User: The target is the CRISPR system Cms protein Csm2.

Target sequence: MSNGGLPKIVFWADEKAEMINPDLFSTVAEAWAKKIKEVGKIAKDKNKISQIRKFYDEVLLFSDRVKNEDQFKKMLPYLKMLNAKAAYADGRNHITKEFKDFIQDCVSLVNTKKDFDIFVKFFEAFMGFYRYYDELFDRRMRR

Starting binder: MTEKERKAEEFLERFDESMKRWAEGETDEPVPTETIKEVLESFIEMTTDEEQRRFYKSLLEAA

Here is the predicted structure of the unmutated complex.
Amino acid sequence: MSNGGLPKIVFWADEKAEMINPDLFSTVAEAWAKKIKEVGKIAKDKNKISQIRKFYDEVLLFSDRVKNEDQFKKMLPYLKMLNAKAAYADGRNHITKEFKDFIQDCVSLVNTKKDFDIFVKFFEAFMGFYRYYDELFDRRMRR
Amino acid sequence: MTEKERKAEEFLERFDESMKRWAEGETDEPVPTETIKEVLESFIEMTTDEEQRRFYKSLLEAA
């Protein structure tokens, strides 16, 4: 109930067994993508895909350079700057609280390189669904 | 755009440029500490949300 009915973002079904949450890249990613696009449309077209992509592109920059745990540990403070940038973008009315929450919830779960690798894949899945709903809503609005 | 918004955008551009230079292998860290502080200080000055201001200040202390 605290996130407006959105599923809780949980990366691991069993971290010690290295079992990823089986719904993460499907049900969870889709629910968040659909909701974020819907609320953005209601809020005078906030959460434009160009705004969302800025965050995803920055995560990809980290992913390209961070190859091991030692590099990840050095990078973690900089990853947390995504939270600051999300709060700023929300304050500038570029994004809604739901996308800010998405970023902050994800970043809060990233403490190891393995967590980060899952985050990258989850964000990729989210972006795939986000592009789908972005195109879907555009076709409906234009017709 | 206000002067405070303009300064914040300017510092964010410096942040993003530093990230690109790091991604290209030009530096050992993504963003210099001074740039992080400039961004966070500009956010602190701009925000009207006290909870967000405390959040930015906590990041600034860690920088």
């Amino acid at each position: 109930m605290s996130n407006g009915g959105l599923p809780k973002i949980v990366f691991w079904a069993d971290e010690k067994a290295e079992m990823i949450n089986p719904d993460l890249f499907s049900t969870v990613a889709e629910a968040w993508a659909k909701k974020i696009k819907e609320v953005g449309k209601i809020a005078k077209d906030k959460n434009k895909i160009s705004q969302i992509r800025k965050f995803y592109d920055e995560v990809l920059l980290f992913s390209d350079r961070v190859k091991n745990e030692d590099q990840f540990k050095k990078m973690l403070p900089y990853l947390k700057m995504l939270n600051a940038k999300a709060a700023y973008a929300d304050g500038r009315n570029h994004i809604t609280k739901e996308f800010k929450d998405f970023i902050q919830d994800c970043v809060s779960l990233v403490n190891t390189k393995k967590d980060f690798d899952i985050f990258v894949k989850f964000f990729e899945a989210f972006m795939g669904f986000y592009r789908y709903y972005d195109e879907l809503f555009d076709r409906r609005m234009r017709r | 755009m206000t002067e405070k918004e303009r300064k914040a955008e300017e510092f964010l551009e410096r942040f993003d440029e530093s990230m690109k230079r790091w991604a290209e292998g030009e530096t050992d860290e993504p963003v210099p500490t001074e740039t992080i502080k400039e961004v966070l200080e500009s956010f602190i000055e701009m925000t009207t949300d006290e909870e967000q201001r405390r959040f930015y200040k906590s990041l600034l202390e860690a920088a």

None of these binders has been made or tested, so all structures and binding effects are predictions.

The binder's W22, in helix 1, rests against target F62, R65 and M75, with a backbone hydrogen bond to R65. Does W22→D leave predicted binding better or worse?

Expert: Far worse. The variant has no reliable predicted placement on the target. Aspartate is short and charged, so it probably cannot cover the largely nonpolar patch beneath the tryptophan ring. The starting design stays.

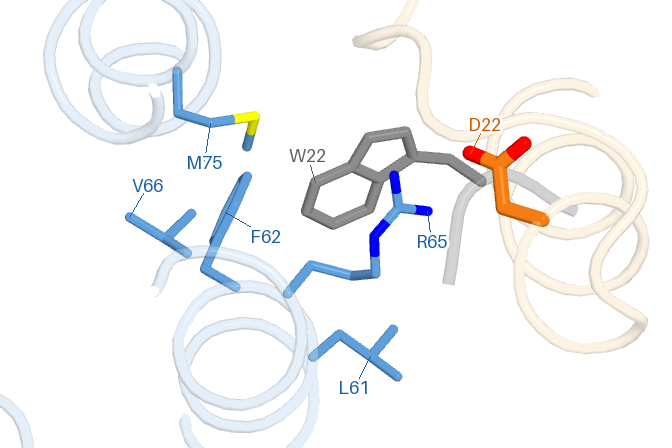
W22→D is overlaid on the earlier pose near target F62, R65 and M75, with the old side chain gray, the new one orange and target residues blue. Dashes in these pictures mark polar contacts in a single prediction; the discussion ignores those that don't recur across predictions.

User: Binder A23 in helix 1 grazes target L61 and R65, while F55 in helix 3 lies against target N83 and A84. Say we engineer in A23→L + F55→V. Gain, loss, or no real change?

Expert: A predicted gain, and both swaps carry forward. L23 settles against target L61, F62 and R65, V55 keeps target N83, and binder L59 reaches target K80. Binder F15, M19 and W22 lose touch with target K85, E58 and R65, respectively. Leucine may fill the hydrophobic patch better, but neither swap can be credited alone.

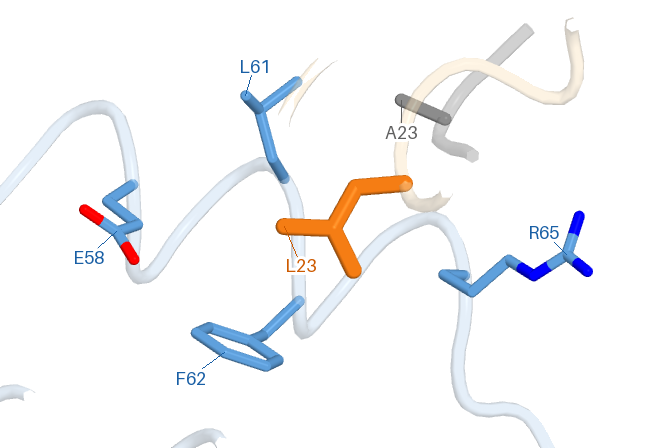
A23→L is shown beside target E58, L61, F62 and R65.

User: Binder E5, early in helix 1, only brushes target Y88. True or false: E5→M strengthens binding.

Expert: False; predicted binding gets weaker, although M5 meets target R92. A negative charge may suit the surroundings of that arginine better than a nonpolar side chain does.

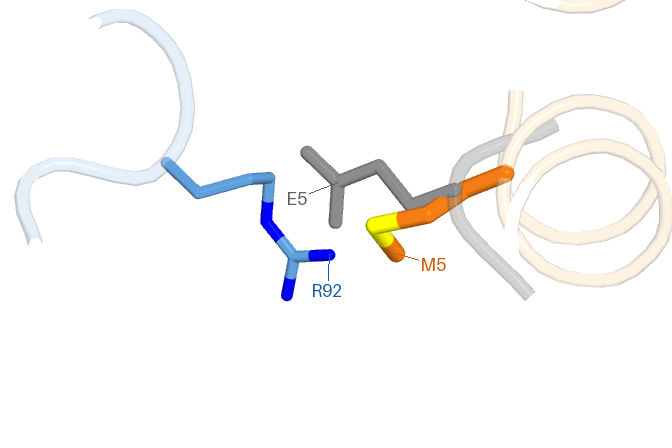
E5→M is shown beside target R92.

User: Binder E9 in helix 1 hydrogen-bonds to target Y88 and forms a salt bridge with target R92. L40 in binder helix 2 touches target M81. True or false: E9→D + L40→K binds less tightly than the best design so far.

Expert: True, it is predicted to bind far less tightly, and no dependable bound arrangement emerges. Burying a charged lysine against target M81 is a plausible cause, though this variant cannot separate the swaps.

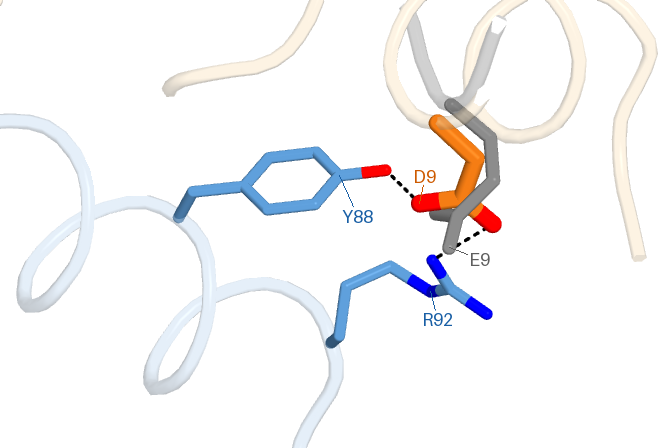
E9→D is shown with target Y88 and R92.

User: Binder M46 in helix 2 leans on target Y88. Tell me whether M46→Q leaves binding better or worse.

Expert: Better, by prediction, so Q46 joins the best design so far. It still leans on target Y88, and binder E24 now touches target L61. A polar amide may suit a partly exposed position, but the contacts do not clearly explain the gain.

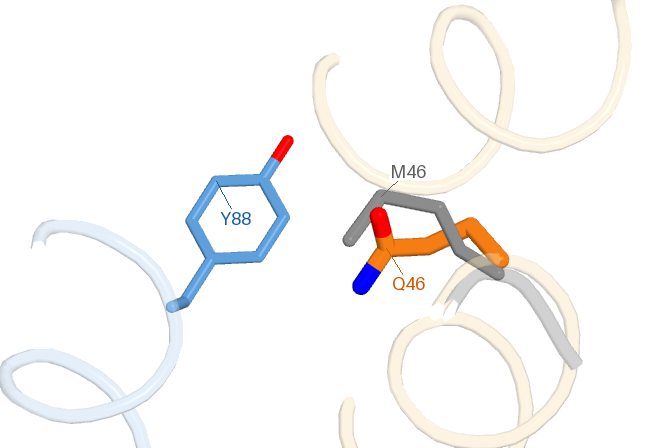
M46→Q is shown next to target Y88.

User: Binder L12 in helix 1 sits against target K85 and Y88, and binder Q46 touches that same tyrosine. Say we introduce L12→A + Q46→V. Gain, loss, or no real change?

Expert: A predicted loss. A12 makes no lasting contact, and V46 only skims target Y88. Both shorter side chains probably leave the tyrosine less covered, though their shares of the loss are unknown.

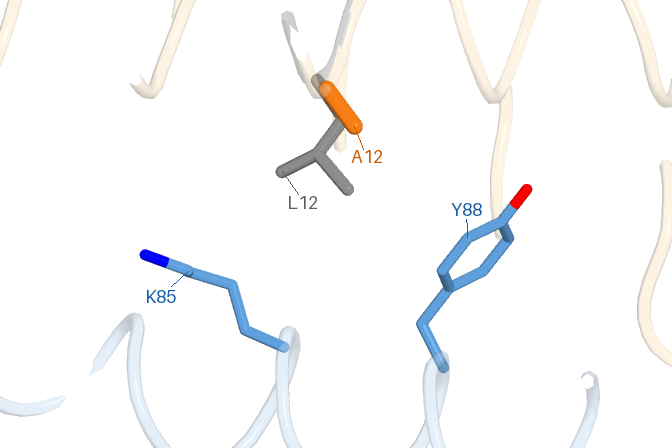
L12→A is shown with target K85 and Y88.

User: Binder W22 now rests on target M75 and Y78. True or false: W22→M strengthens binding.

Expert: False; binding is expected to weaken. M22 keeps the same partners, and binder F15 and M19 regain target K85 and E58, respectively. Methionine seems to preserve nonpolar packing that aspartate cannot, while still falling short of tryptophan's broad, rigid ring.

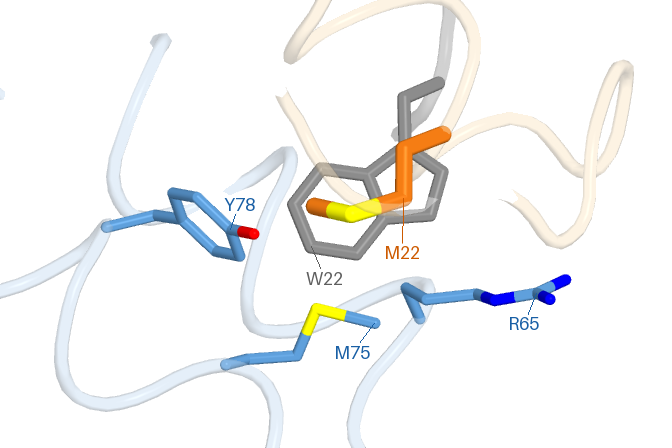
W22→M is shown among target R65, M75 and Y78.

User: Binder F43 in helix 2 nestles against target A84 and Y88. True or false: the F43→M variant binds less tightly than the best design so far.

Expert: True, its modelled binding is weaker. M43 retains target Y88 but loses A84. A flexible chain probably spans that space less well than a flat ring.

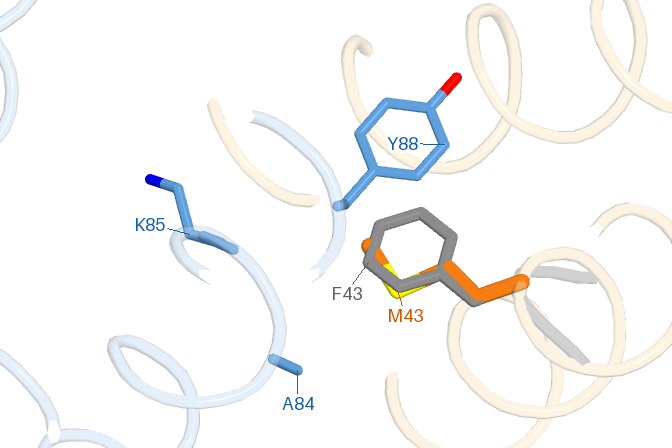
F43→M is shown with target A84, K85 and Y88.

User: At that same contact with target A84 and Y88, does the binder swap F43→V leave binding better or worse?

Expert: Far worse in the prediction, which cannot place the binder with any certainty. Valine likely leaves a cavity, and its branching near the backbone is also less favorable in a helix.

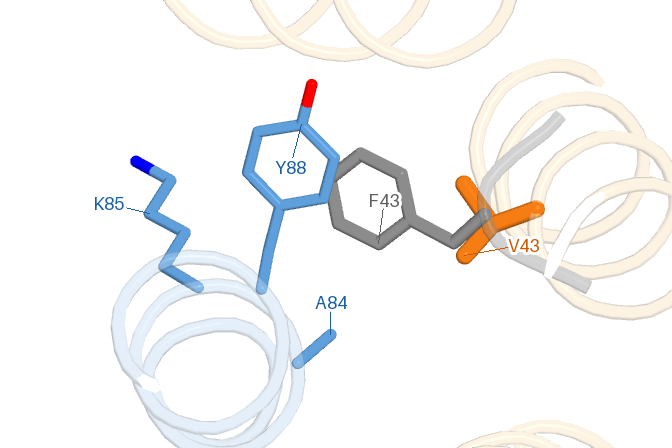
F43→V is shown with target A84, K85 and Y88.

User: Binder E24 in helix 1 touches target L61, and T27 in the following loop just reaches target R65. Say we build in E24→A + T27→Y. Gain, loss, or no real change?

Expert: A computed loss. A24 has no stable contact, while binder Y27 and D28 make backbone hydrogen bonds to target R65. Binder F15 also picks up target Y78, and binder I36 picks up target P77. These additions do not explain the decline, and either swap could be responsible.

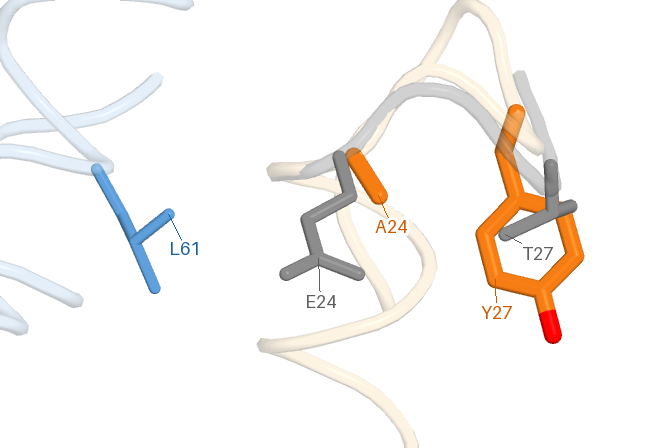
E24→A + T27→Y is shown with target L61.

User: Binder L40 touches target M81. Y56 in binder helix 3 lies across target A84, A87 and Y88 and hydrogen-bonds to the Y88 backbone. True or false: L40→V + Y56→S strengthens binding.

Expert: False; predicted binding is far weaker, with no well-defined complex. Both swaps remove bulk, and serine is probably too short to make tyrosine's hydrogen bond. Their separate effects are unresolved.

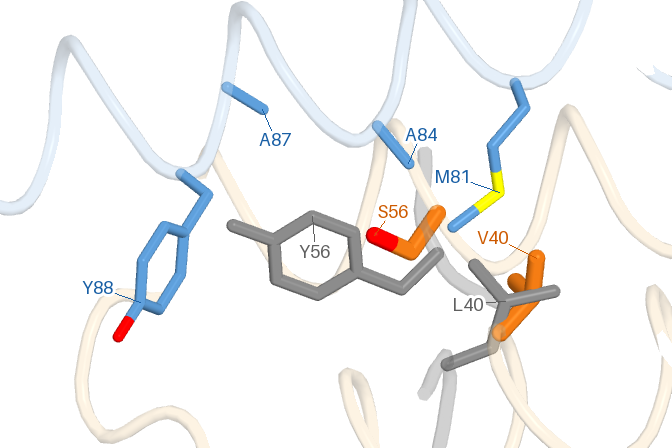
L40→V + Y56→S is shown with target M81, A84, A87 and Y88.

User: Binder F15 in helix 1 presses on target M81. True or false: the F15→L variant binds less tightly than the best design so far.

Expert: False; predicted binding is roughly equal, and F15 stays. L15 lightly brushes target M81 and K85. Binder W22 and L23 lose target M75, and binder V39 loses target M81, while binder D28 gains a salt bridge to target R65. These shifts may offset one another.

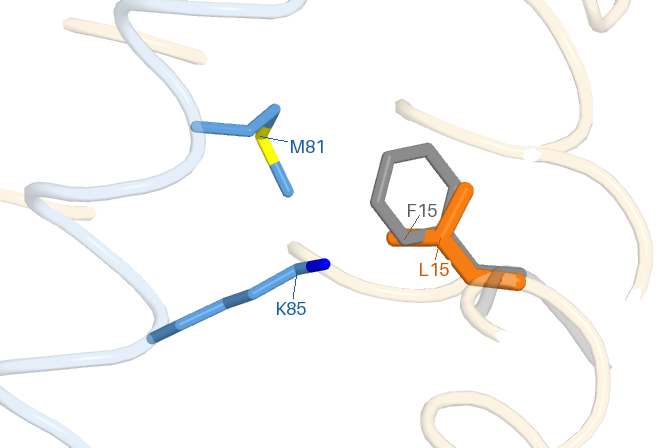
F15→L is shown beside target M81 and K85.

User: Binder loop residue V31 contacts target Y78 through packing and a backbone hydrogen bond, and binder F43 sits on target A84 and Y88. Tell me whether V31→W + F43→W leaves binding better or worse.

Expert: Far worse, as modelled, and the binder's position becomes uncertain. Tryptophan may be too bulky at either site or both.

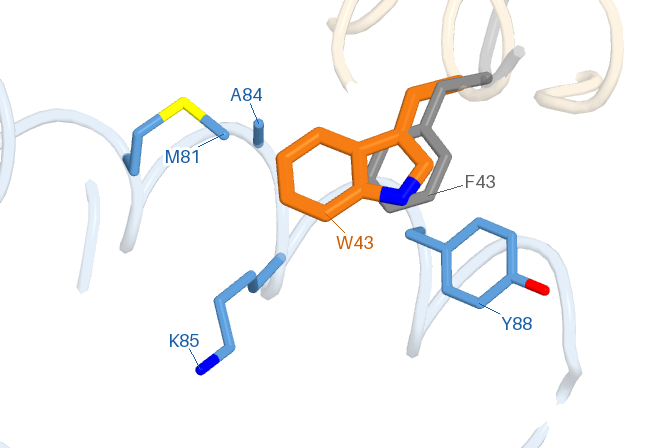
F43→W is overlaid on the earlier pose near target M81, A84, K85 and Y88.

User: Binder Y56 covers target A84, A87 and Y88 and bonds to the Y88 backbone. Say we engineer in Y56→K alone. Gain, loss, or no real change?

Expert: A large predicted loss, with no trustworthy bound structure. Lysine probably fails to reproduce the ring's fit over the target's alanines and brings a charge into a nonpolar spot. Here the loss traces to position 56 itself.

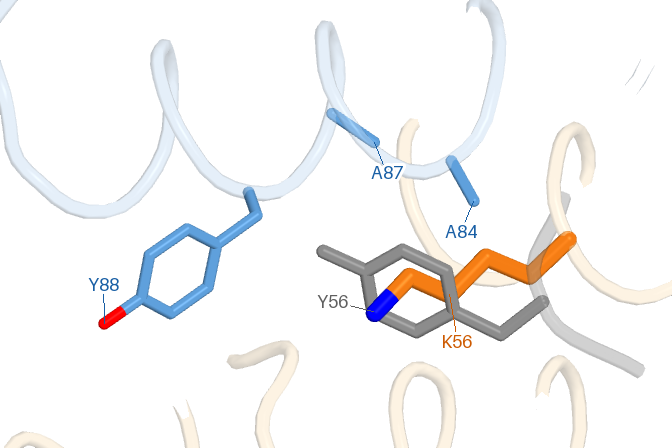
Y56→K is shown with target A84, A87 and Y88.

User: Binder Q52 in helix 3 touches target A87. True or false: Q52→H strengthens binding.

Expert: True, predicted binding improves, and H52 carries forward. It fits against target A87, D90 and K100, hydrogen-bonding to D90 and the A87 backbone, while binder V39 loses target M81. Histidine's compact ring likely suits this polar site by combining packing with hydrogen bonding.

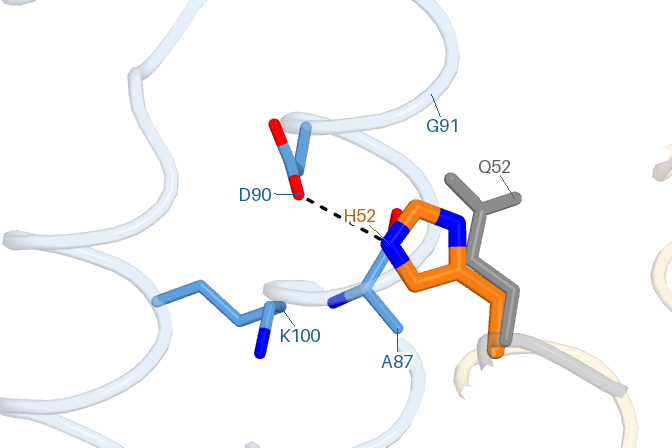
Q52→H is shown among target A87, D90, G91 and K100.

User: Binder E9 touches and hydrogen-bonds to target Y88 and pairs with the charge of target R92. True or false: E9→D alone binds less tightly than the best design so far.

Expert: False; computed binding is about equal, so E9 stays. D9 keeps the hydrogen bond and salt bridge but loses the packing. Binder E5 may compensate, gaining a backbone hydrogen bond to target Y88 plus packing and a salt bridge with target R92. This points to L40→K as the likely problem in the earlier pair, although the surrounding design has changed.

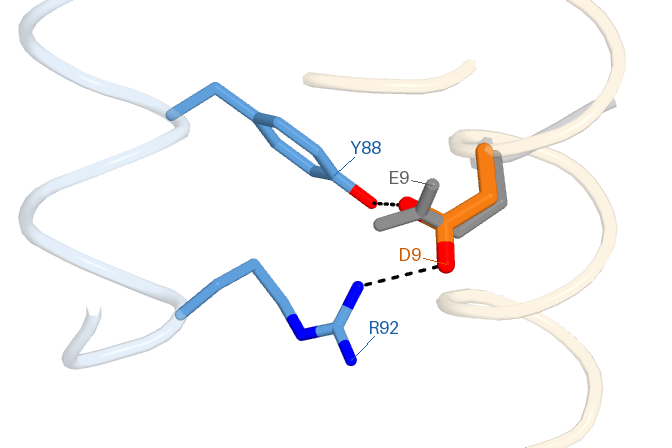
E9→D is shown beside target Y88 and R92.

User: Binder E9 engages target Y88 and R92, and binder L23 lies on target L61, F62 and R65. Does E9→D + L23→A leave binding better or worse?

Expert: Neither; predicted binding looks about equal, and the swaps are not kept. Binder D9 and E5 behave as with E9→D alone. A23 touches only target L61, and target Y78 loses its packing with binder M19 and W22 and its hydrogen bond with binder V31. Leucine at 23 thus seems dispensable here, so F55→V may have mattered in their joint gain.

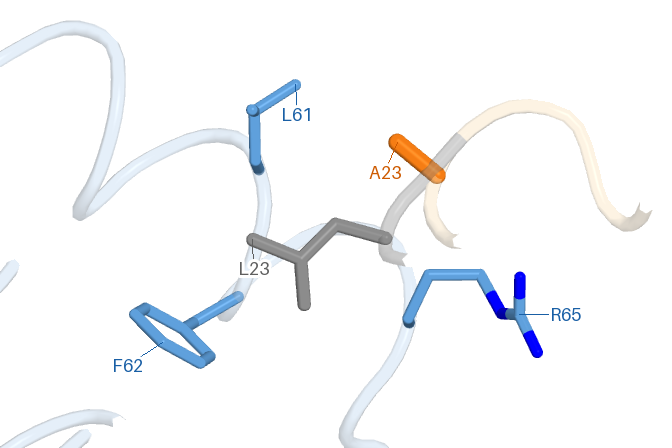
L23→A is shown with target L61, F62 and R65.

User: Binder H52 contacts target A87, D90 and K100, hydrogen-bonding to A87 and D90. Say we introduce H52→W. Gain, loss, or no real change?

Expert: A large predicted loss, leaving no clear binding mode. The bigger ring probably crowds the site and cannot reproduce histidine's hydrogen bonds.

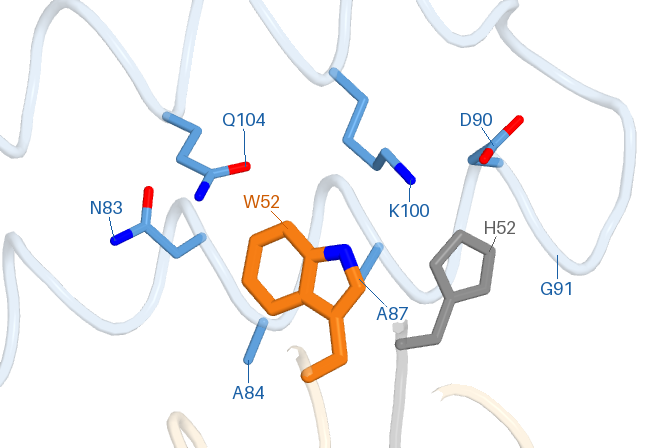
H52→W is shown near target N83, A87, D90, K100 and Q104.

User: Binder F43 still sits against target A84 and Y88. True or false: F43→I strengthens binding.

Expert: False; modelled binding gets far weaker. I43 keeps only target Y88. Binder A8, L12 and V31 lose their packing against target Y88, K85 and Y78, respectively, though binder I36 gains target P77. As with valine, branching near the backbone seems to fit worse than methionine's flexible chain, suggesting that shape matters as well as hydrophobicity.

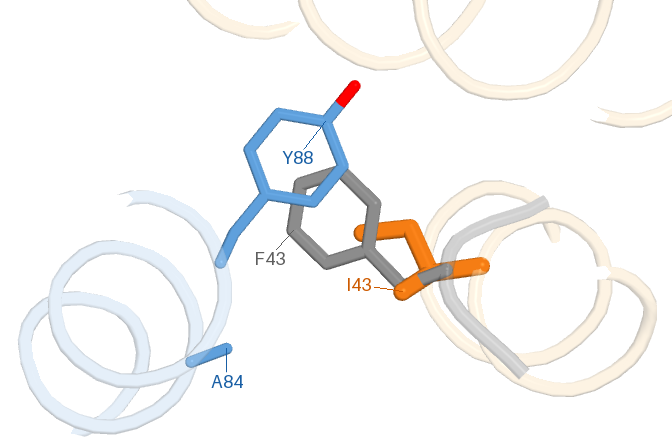
F43→I is shown with target A84 and Y88.

User: Which design comes out best overall?

Expert: The one carrying A23→L + M46→Q + Q52→H + F55→V. It is predicted to bind far better than the start, with a confidently modelled interface.

Final binder: MTEKERKAEEFLERFDESMKRWLEGETDEPVPTETIKEVLESFIEQTTDEEHRRVYKSLLEAA

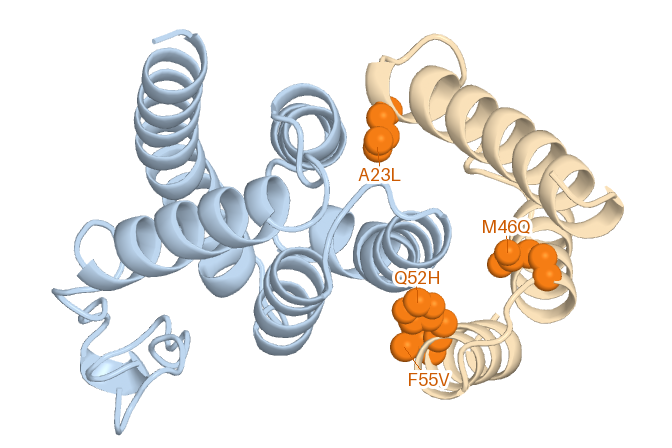
The whole final complex shows the target in pale blue and the binder in pale orange, with side chains that differ from the start as orange spheres.

User: What does this target want from a binder?

Expert: The predictions favor well-fitted aromatic rings: binder F43 and Y56 over target A84 and Y88, and binder W22 against target Y78. Leucines at binder positions 12 and 40 appear useful against target K85, Y88 and M81, though that evidence comes from paired swaps.

Around this core they favor polar residues: histidine at binder position 52 for target A87 and D90, glutamine at 46 beside target Y88, and acidic side chains at 5 and 9 near target R92. Binder L23 and V55 are favored as a pair, although alanine at 23 is tolerated alongside D9, and position 15 accepts leucine.

The predictions argue against aspartate at binder position 22, lysine at 56 and probably 40, nonaromatic replacements at 22 or 43, especially valine or isoleucine at 43, and a ring as large as tryptophan at 52.